# Substitutions in an antibody Fv against a cyanobacterial DUF1830 protein

The target was a DUF1830 domain-containing protein from Cyanophyceae, possibly one domain of a longer chain.

Target sequence: MTQTLDSLPSNQSGKILCGYFNATSQIQIARIANVPNCYLERVIFPGQRILFEAPPDAQLEIHTGTKVCAILSDNILCDRLRIN

The site consisted mostly of β-strands and neighbouring loops, with hydrophobic side chains interspersed among charged ones. The binder was an antibody Fv.

Starting sequences: VH: EVQLVESGGGLVQPGGSLRLSCAASGFNINVFDINWVRQAPGKGLEWVGEIDDIIGITTTHYAESVKGRFTISRDDSKNSLYLQMNSLKTEDTAVYYCARVDKWTVIYVSEEWRKDPWGQGTTVTVSS VL: DIVMTQTPLSLSVTPGQPASISCKSSQSLEKYDDIDWLNWVLQKPGQSPQRLIYEATNRDSGVPDRFSGSGSGTDFTLKISRVEAEDVGVYYCMQGVSLPTFGQGTKLEIK

Computed backbone of the complex, before any changes:
Amino acid sequence: MTQTLDSLPSNQSGKILCGYFNATSQIQIARIANVPNCYLERVIFPGQRILFEAPPDAQLEIHTGTKVCAILSDNILCDRLRIN
Amino acid sequence: EVQLVESGGGLVQPGGSLRLSCAASGFNINVFDINWVRQAPGKGLEWVGEIDDIIGITTTHYAESVKGRFTISRDDSKNSLYLQMNSLKTEDTAVYYCARVDKWTVIYVSEEWRKDPWGQGTTVTVSS
Amino acid sequence: DIVMTQTPLSLSVTPGQPASISCKSSQSLEKYDDIDWLNWVLQKPGQSPQRLIYEATNRDSGVPDRFSGSGSGTDFTLKISRVEAEDVGVYYCMQGVSLPTFGQGTKLEIK
């Protein structure tokens, strides 16, 4: 893994720029709900790349299945999704 | 500040070779796609090619007009993109830009992140 | 390749009046349900291109609200509600669904 931009904390206003890529062949639902003032819930299609801002301690939940019967498949710390 | 700076343009004879550089600052070139776009004198914009990295697999794509003659490469340690141009033709005469082309779906980001920079361009002239 | 066709190719507008530029694509630019991968790019005289609109309707950072994008599928429009002298240049539409292609450009002048 090459050196990332996670060494730039003084340029943050409490949020970082994050990227997530749905590399699977399944539709996913991406959700952030574990921190105040940052809520995200979005359908992410196979091959779709999403760009969003979040605090580094936010967790991006990845759910697979239908909206009614979605199952949590992954829980990713947003600091690990930092693009800048 | 996010910037792209092209260099390496010049005058070259038909059949010659030239290598252009695109130096990026303010972002990591290995996470954002950079494209080469050119503009012949008095003409519109024409996409030339891209280098893309998806799940550790680097791929390149080229416009049909340059395929087999142009090669894009990347040096992550210098945060730079290169365009190697071989077998140049007079119709390759143009200003060459590197540009970050957004492949991301943007969700609720502040205005400072909604920029897609273009470099200032470097001129290639292919003439006898 | 997706062919992008702009009309008009040249436009001369009195300051303060509206302007409208059409872009039509040979194939739908919709990808990922309801996202149209159409950009509008402005090249001012003597300058490099700069993006104005992404995803057909969203203004880039620093773009005045007098610029608006609309349309979907294969038919797209860029509107300038009140043209100013700084708006002169060549406007291009560009698709990002596949390997990028550009429209021919629309030259906007002040008369």

All structures and binding outcomes here came from computational prediction, and none was measured. Binder residues carry H: or L: for the heavy or light chain, target residues have no prefix, and numbering is sequential along each chain.

Initially, CDR-H3 paired with the target strand containing Arg49 and Leu51 through backbone hydrogen bonds. CDR-H1 and CDR-H2 each supplied an aspartate to Arg49, while CDR-L1 lay against the turn around Phe45. Each variant was compared with its parent sequence, the best design up to that point.

## H:N28L, H:N30I and L:Y32W

For this binder, H:N28L, H:N30I and L:Y32W were predicted to hinder binding severely. In CDR-H1, H:Asn28 had only grazed Ile83, and H:Asn30 had no lasting contact. L:Tyr32 in CDR-L1 had rested against Phe45, Gly47 and Gln48 and hydrogen-bonded to the Gly47 backbone. A larger indole may have fitted this turn poorly, but the variant could not be placed reliably, leaving the cause open.

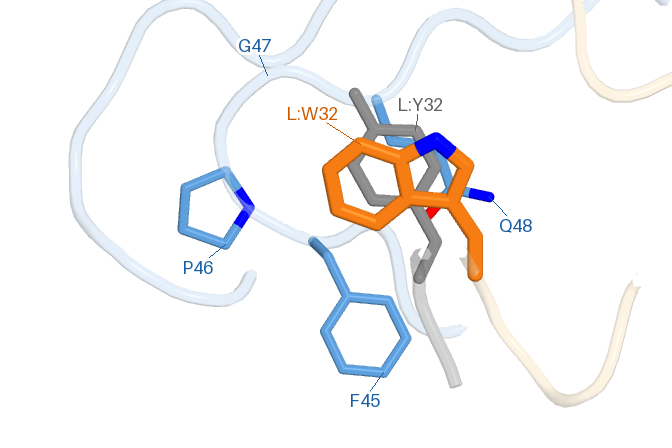
L:Y32W is shown beside Phe45, Gly47 and Gln48, with the old side chain gray, the new one orange and target residues blue. In every panel, a dashed line is a polar contact in that particular model; some don't hold up in repeat predictions, and the text doesn't count them.

## H:D33Q and H:W104I

H:D33Q with H:W104I sharply lowered predicted affinity. H:Asp33 in CDR-H1 had formed a salt bridge with Arg49, which neutral glutamine only brushed. H:Trp104 in CDR-H3 had covered Gly19, Arg49, Ile50, Leu51 and Ile83, whereas isoleucine made just a backbone hydrogen bond to Q48's residue in a shifted complex. Glycine leaves room for a broad ring to lie on a sheet, so both lost packing and lost charge plausibly mattered.

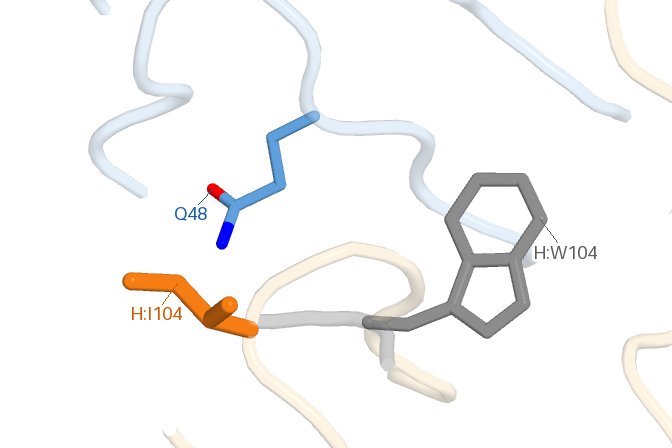
H:W104I is shown near Gln48, with the old binder superimposed on the new pose.

## H:V31I, H:I55Y and H:V106I

With H:V31I, H:I55Y and H:V106I, the complex was expected to be about as stable as before. H:Ile31 in CDR-H1 met Ile83 as valine had, and H:Tyr55 in CDR-H2 kept Phe21 but lost Ala23. In CDR-H3, H:Ile106 settled against Leu51, which valine had scarcely reached. These modest changes may have cancelled out, and none was carried forward.

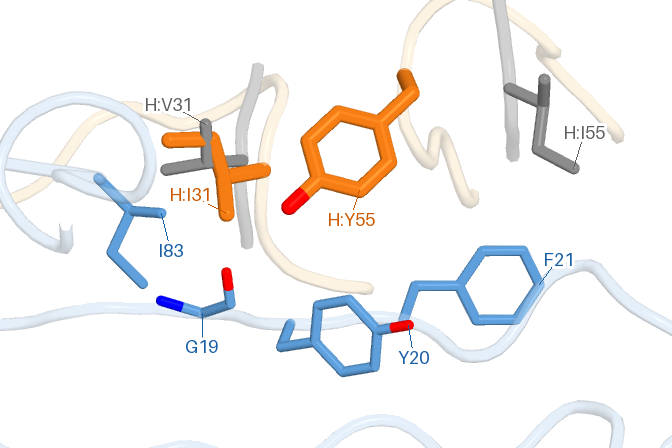
H:I55Y and H:V31I are shown with Phe21 and Ile83, the old binder overlaid on the new pose.

## H:N30L, H:V106D and L:Y32S

The binder bearing H:N30L, H:V106D and L:Y32S fell far below the parent sequence in predicted binding. No dependable arrangement emerged, so the new contacts were unknown. H:Asn30 had no steady partner to lose. Aspartate would have put a charge near hydrophobic Leu51, and serine lacked the ring that had met Phe45, so either could have been costly.

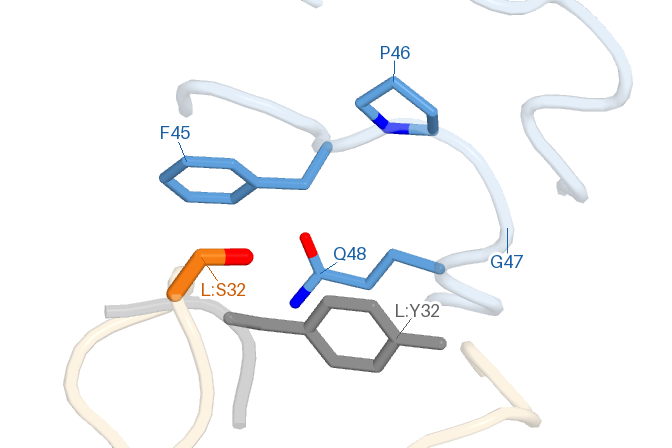
L:Y32S is shown near Phe45, Gly47 and Gln48, with the variant overlaid on the earlier pose.

## H:V109Y and L:Y32N

The prediction for H:V109Y with L:Y32N was that binding went steeply down. H:Val109 in CDR-H3 had sat against Phe52 and Glu53, where tyrosine may have been too bulky. Asparagine probably could not reproduce the packing of L:Tyr32. The modelled complex was too uncertain to check either idea.

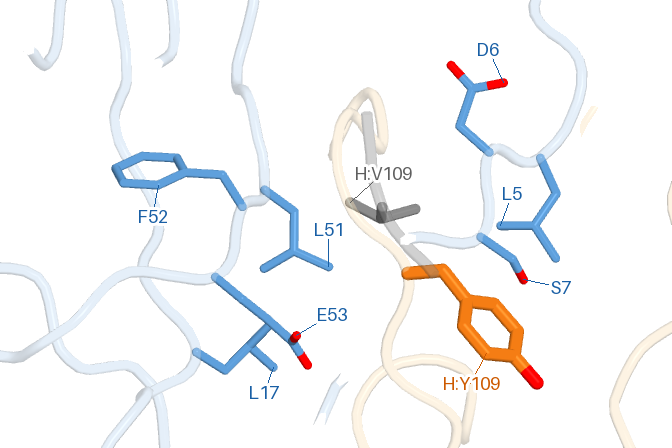
H:V109Y is shown among Leu17, Leu51, Phe52 and Glu53.

## H:I107L and L:Y32R

H:I107L with L:Y32R hindered computed binding. In CDR-H3, leucine preserved isoleucine's contacts with Arg42 and Ile50 and its backbone hydrogen bond with Leu51. L:Arg32 still met Phe45 but lost tyrosine's hold on Gly47 and Gln48. This made the light-chain substitution the likelier cause, though it was not tested alone.

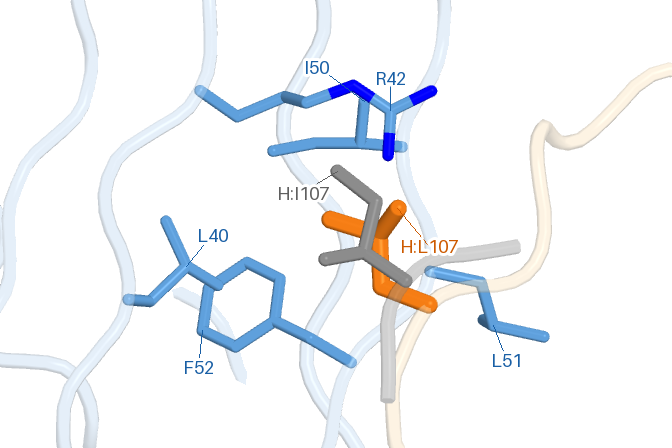
H:I107L is shown with Arg42, Ile50 and Leu51.

## H:V109L and L:I35V

The effect of H:V109L with L:I35V was to lower predicted affinity. H:Leu109 kept Phe52 and Glu53 and added Leu17 and Leu51. In CDR-L1, L:Ile35 had lightly touched Arg42 and Gln48, and valine grazed only Arg42. The contacts did not explain the decline, a reminder that more packing need not mean a better fit.

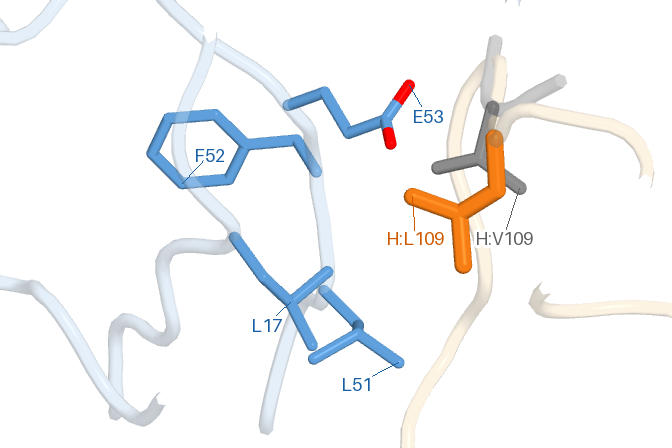
H:V109L is shown with Leu17, Leu51, Phe52 and Glu53.

## H:I54D, H:I55M and H:W113M

Once the binder acquired H:I54D, H:I55M and H:W113M, the modelled complex was much less stable. In CDR-H2, H:Asp54 traded packing against Phe21 and Arg49 for a salt bridge to Arg49, but the binder shifted and H:Asp52 lost its own bridge. H:Met55 kept Phe21 without Ala23. H:Trp113 in CDR-H3 had contacted Leu17, Glu53 and Asn84, hydrogen-bonding to Glu53, while methionine reached only Leu17. The variant apparently gave up packing merely to exchange one salt bridge for another.

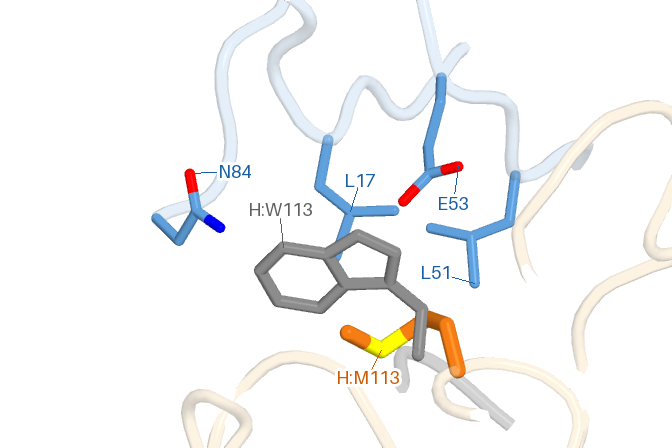
H:W113M is shown near Leu17, Glu53 and Asn84.

## H:W113L and L:D33N

The variant carrying H:W113L and L:D33N was predicted to underperform the parent sequence by a wide margin. L:Asn33 in CDR-L1 met Phe45 as aspartate had. H:Leu113 retained only Leu17, and H:Ser110 lost a hydrogen bond to Glu53. Together with the methionine variant, this suggested that an aliphatic chain was a poor stand-in for the broad indole.

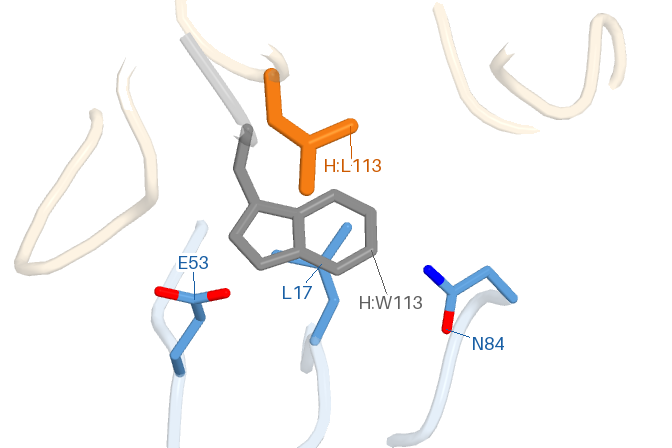
H:W113L is shown with Leu17, Glu53 and Asn84.

## H:V106L and L:V97L

For H:V106L with L:V97L, predicted binding was up, and this variant became the parent sequence. H:Leu106 lay against Leu51, which the shorter valine had hardly touched. H:Phe32 also gained Leu51, although H:Val109 lost Glu53. Neither residue at L:97 in CDR-L3 engaged the target consistently. Better hydrophobic cover of Leu51 was a plausible explanation, but isoleucine had also reached it without a net gain, so side-chain shape or the accompanying substitutions may have mattered.

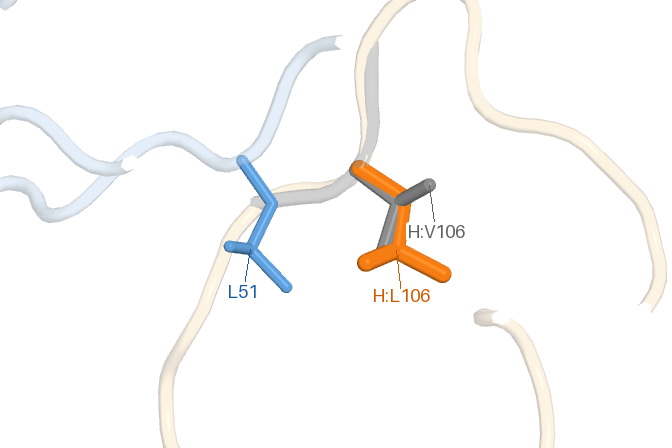
H:V106L is shown beside Leu51.

## H:T105S, H:W113G and L:I35V

For this binder, H:T105S, H:W113G and L:I35V greatly hindered predicted binding. H:Ser105 in CDR-H3 preserved threonine's hydrogen bonds to Gln48, Arg49 and Leu51, and L:Val35 lost only a faint touch on Gln48. H:Gly113 gave up Leu17 and Asn84 and merely skimmed Leu51. Elsewhere, the H:Asp33 salt bridge disappeared and H:Trp104 lost Ile83. Replacing tryptophan with flexible glycine may have loosened the whole loop.

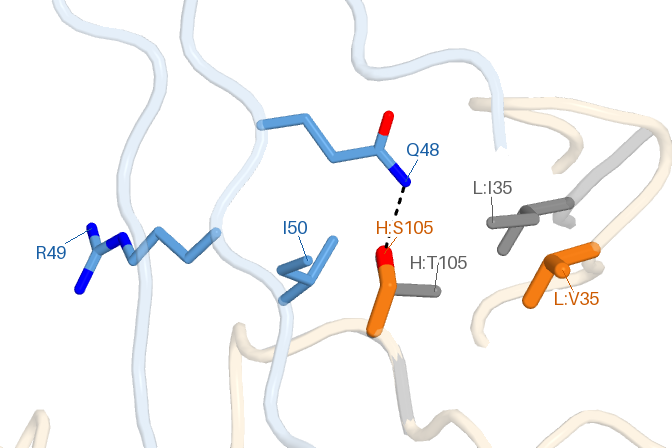
H:T105S and L:I35V are shown with Gln48, Arg49 and Ile50.

## H:K103R, H:Y108R and L:D33E

Together, H:K103R, H:Y108R and L:D33E raised predicted affinity, and all three entered the parent sequence. In CDR-H3, H:Tyr108 had leaned on Leu40, whereas arginine hydrogen-bonded to the Tyr39 backbone and paired its own backbone with that of Glu53. L:Glu33, one methylene longer than aspartate, kept Phe45 and added a salt bridge to Lys67. These gains apparently outweighed two possible repulsions: H:Arg108 lay near Lys15, and H:Arg103 approached Arg49, which lysine had only brushed.

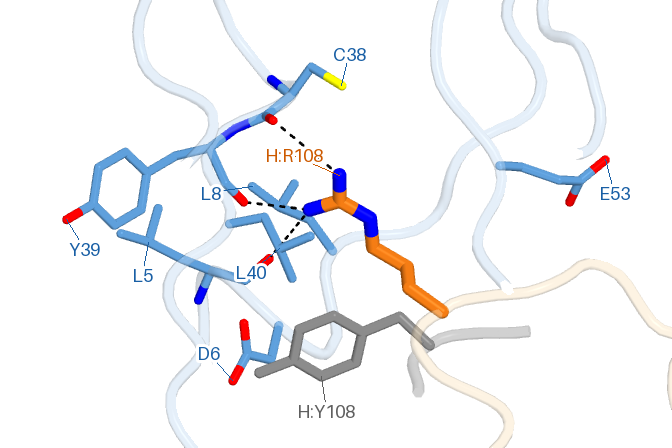
H:Y108R is shown near Tyr39, Leu40 and Glu53.

## H:L106W and L:E33V

With H:L106W and L:E33V, the complex was expected to be less stable. H:Trp106 contacted Leu51 as leucine had, finding no new partner for its bulk. L:Val33 kept Phe45 but could not form the Lys67 salt bridge. That loss probably counted for more than the contacts gained between H:Val109 and Leu17 and between H:Trp113 and Glu53.

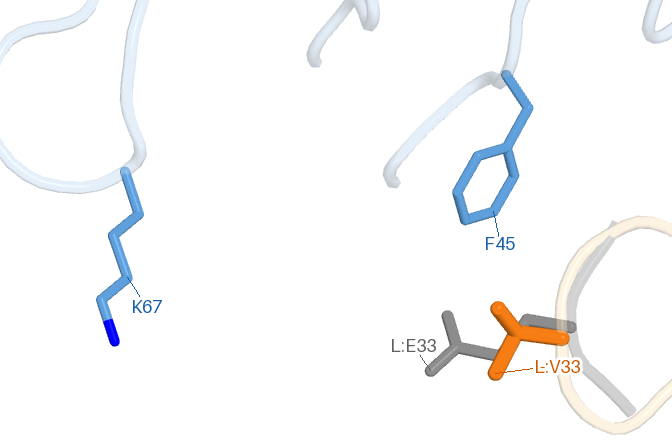
L:E33V is shown with Phe45 and Lys67.

## H:D33E and L:Y32R

The binder bearing H:D33E and L:Y32R trailed far behind the parent sequence in computed binding. Despite keeping the negative charge, H:Glu33 lost the Arg49 salt bridge, suggesting that length mattered here too. L:Arg32 lost tyrosine's contacts with Gly47 and Gln48 and scarcely met Phe45, while neighbouring L:Glu33 lost its bridge to Lys67.

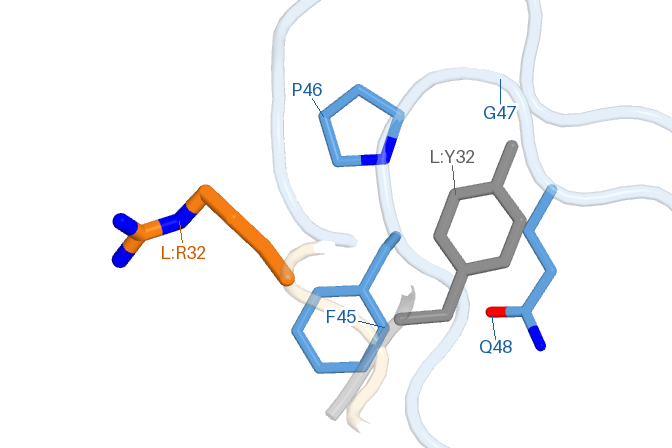
L:Y32R is shown beside Phe45, Gly47 and Gln48.

## H:D52Y and H:R108Y

The prediction for H:D52Y with H:R108Y was that binding went down. Tyrosine at H:52 in CDR-H2 removed a salt bridge to Arg49 without making a lasting contact, and H:Ile54 also lost Arg49. Restoring H:Tyr108 exchanged arginine's hydrogen bonds for glancing contacts with Tyr39, Leu40 and Glu53. Either loss of polar pairing could have contributed.

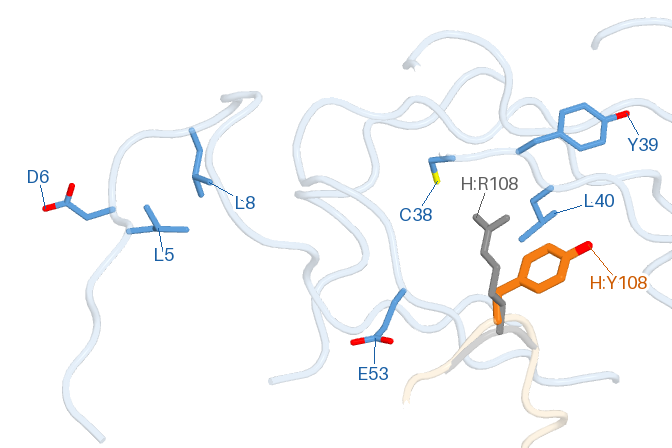
H:R108Y is shown with Tyr39, Leu40 and Glu53.

## H:D52Q, H:T105L and H:R108I

H:D52Q, H:T105L and H:R108I were predicted to hinder binding strongly. H:Gln52 only grazed Arg49, and H:Ile108 lost the hydrogen bonds to Tyr39 and Glu53. H:Leu105 maintained backbone pairing and gained Ile50 but, having no hydroxyl, lost threonine's additional bonds to Gln48 and the Arg49 backbone. The added hydrophobic contact seemed a poor return for these polar interactions.

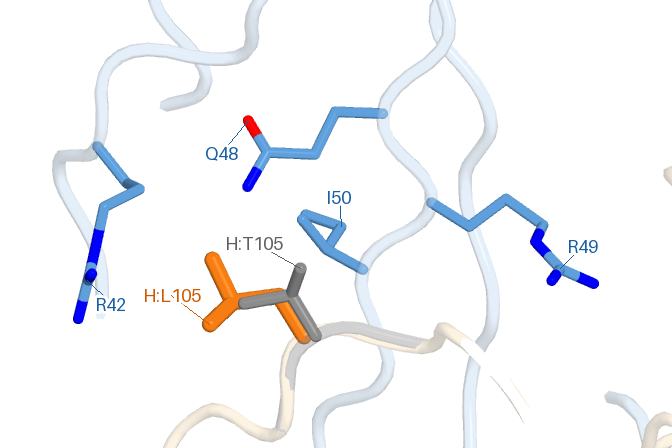
H:T105L is shown among Gln48, Arg49 and Ile50.

## H:V31L, H:D52E and H:W104R

The effect of H:V31L, H:D52E and H:W104R was a large drop in predicted affinity. The variant had no reliable placement, so only the old contacts offered clues. Arginine replaced the ring covering Gly19, Arg49, Ile50 and Leu51 and might have repelled Arg49. Longer side chains at H:31 and H:52 could also have disturbed their respective contacts with Ile83 and Arg49.

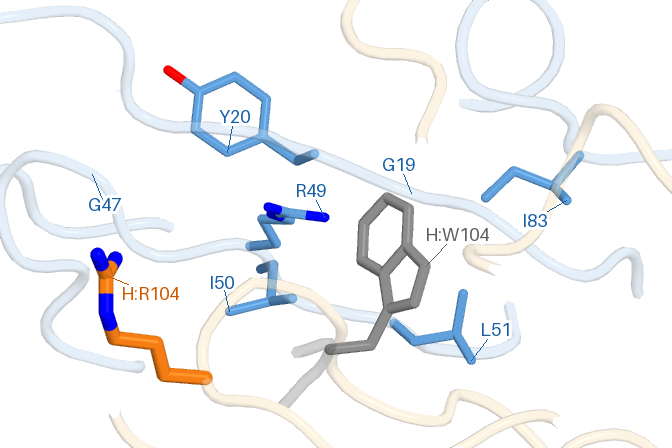
H:W104R is shown near Gly19, Arg49, Ile50 and Leu51, with the variant overlaid on the earlier pose.

## The resulting design

The best design carried H:V106L and L:V97L together with H:K103R, H:Y108R and L:D33E. It was predicted to bind far better than the starting Fv, with a confidently modelled interface.

Final sequences: VH: EVQLVESGGGLVQPGGSLRLSCAASGFNINVFDINWVRQAPGKGLEWVGEIDDIIGITTTHYAESVKGRFTISRDDSKNSLYLQMNSLKTEDTAVYYCARVDRWTLIRVSEEWRKDPWGQGTTVTVSS VL: DIVMTQTPLSLSVTPGQPASISCKSSQSLEKYEDIDWLNWVLQKPGQSPQRLIYEATNRDSGVPDRFSGSGSGTDFTLKISRVEAEDVGVYYCMQGLSLPTFGQGTKLEIK

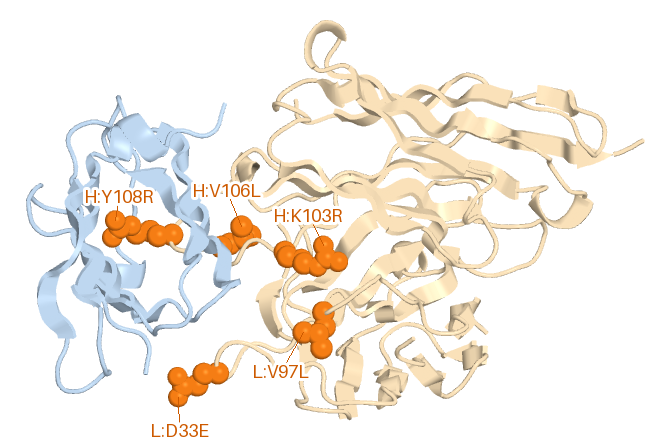
The whole final complex is shown with the target pale blue, the binder pale orange and side chains that differ from the start as orange spheres.

## What this target wanted from a binder

Because substitutions always came in groups, preferences at single positions remained inferences. The predictions favored a CDR-H3 paired with the Arg49 to Glu53 strand through the backbones of H:Thr105, H:Ile107 and H:Arg108, with a small hydroxyl side chain at H:105 for Gln48 and arginine at H:108 for the Tyr39 backbone. Around that pairing, they favored tryptophans at H:104 and H:113, leucine at H:106 against Leu51, and a compact valine at H:109.

Outside CDR-H3, they favored aspartates at H:33 and H:52 for Arg49, hydrophobic residues against Phe21 and Ile83, tyrosine at L:32 on the Phe45 turn, and glutamate at L:33 to reach Lys67. Predicted binding fell in every variant that replaced either tryptophan, either of those aspartates or L:Tyr32, or that enlarged H:Val109, which marked these as the changes to avoid, even when they looked conservative.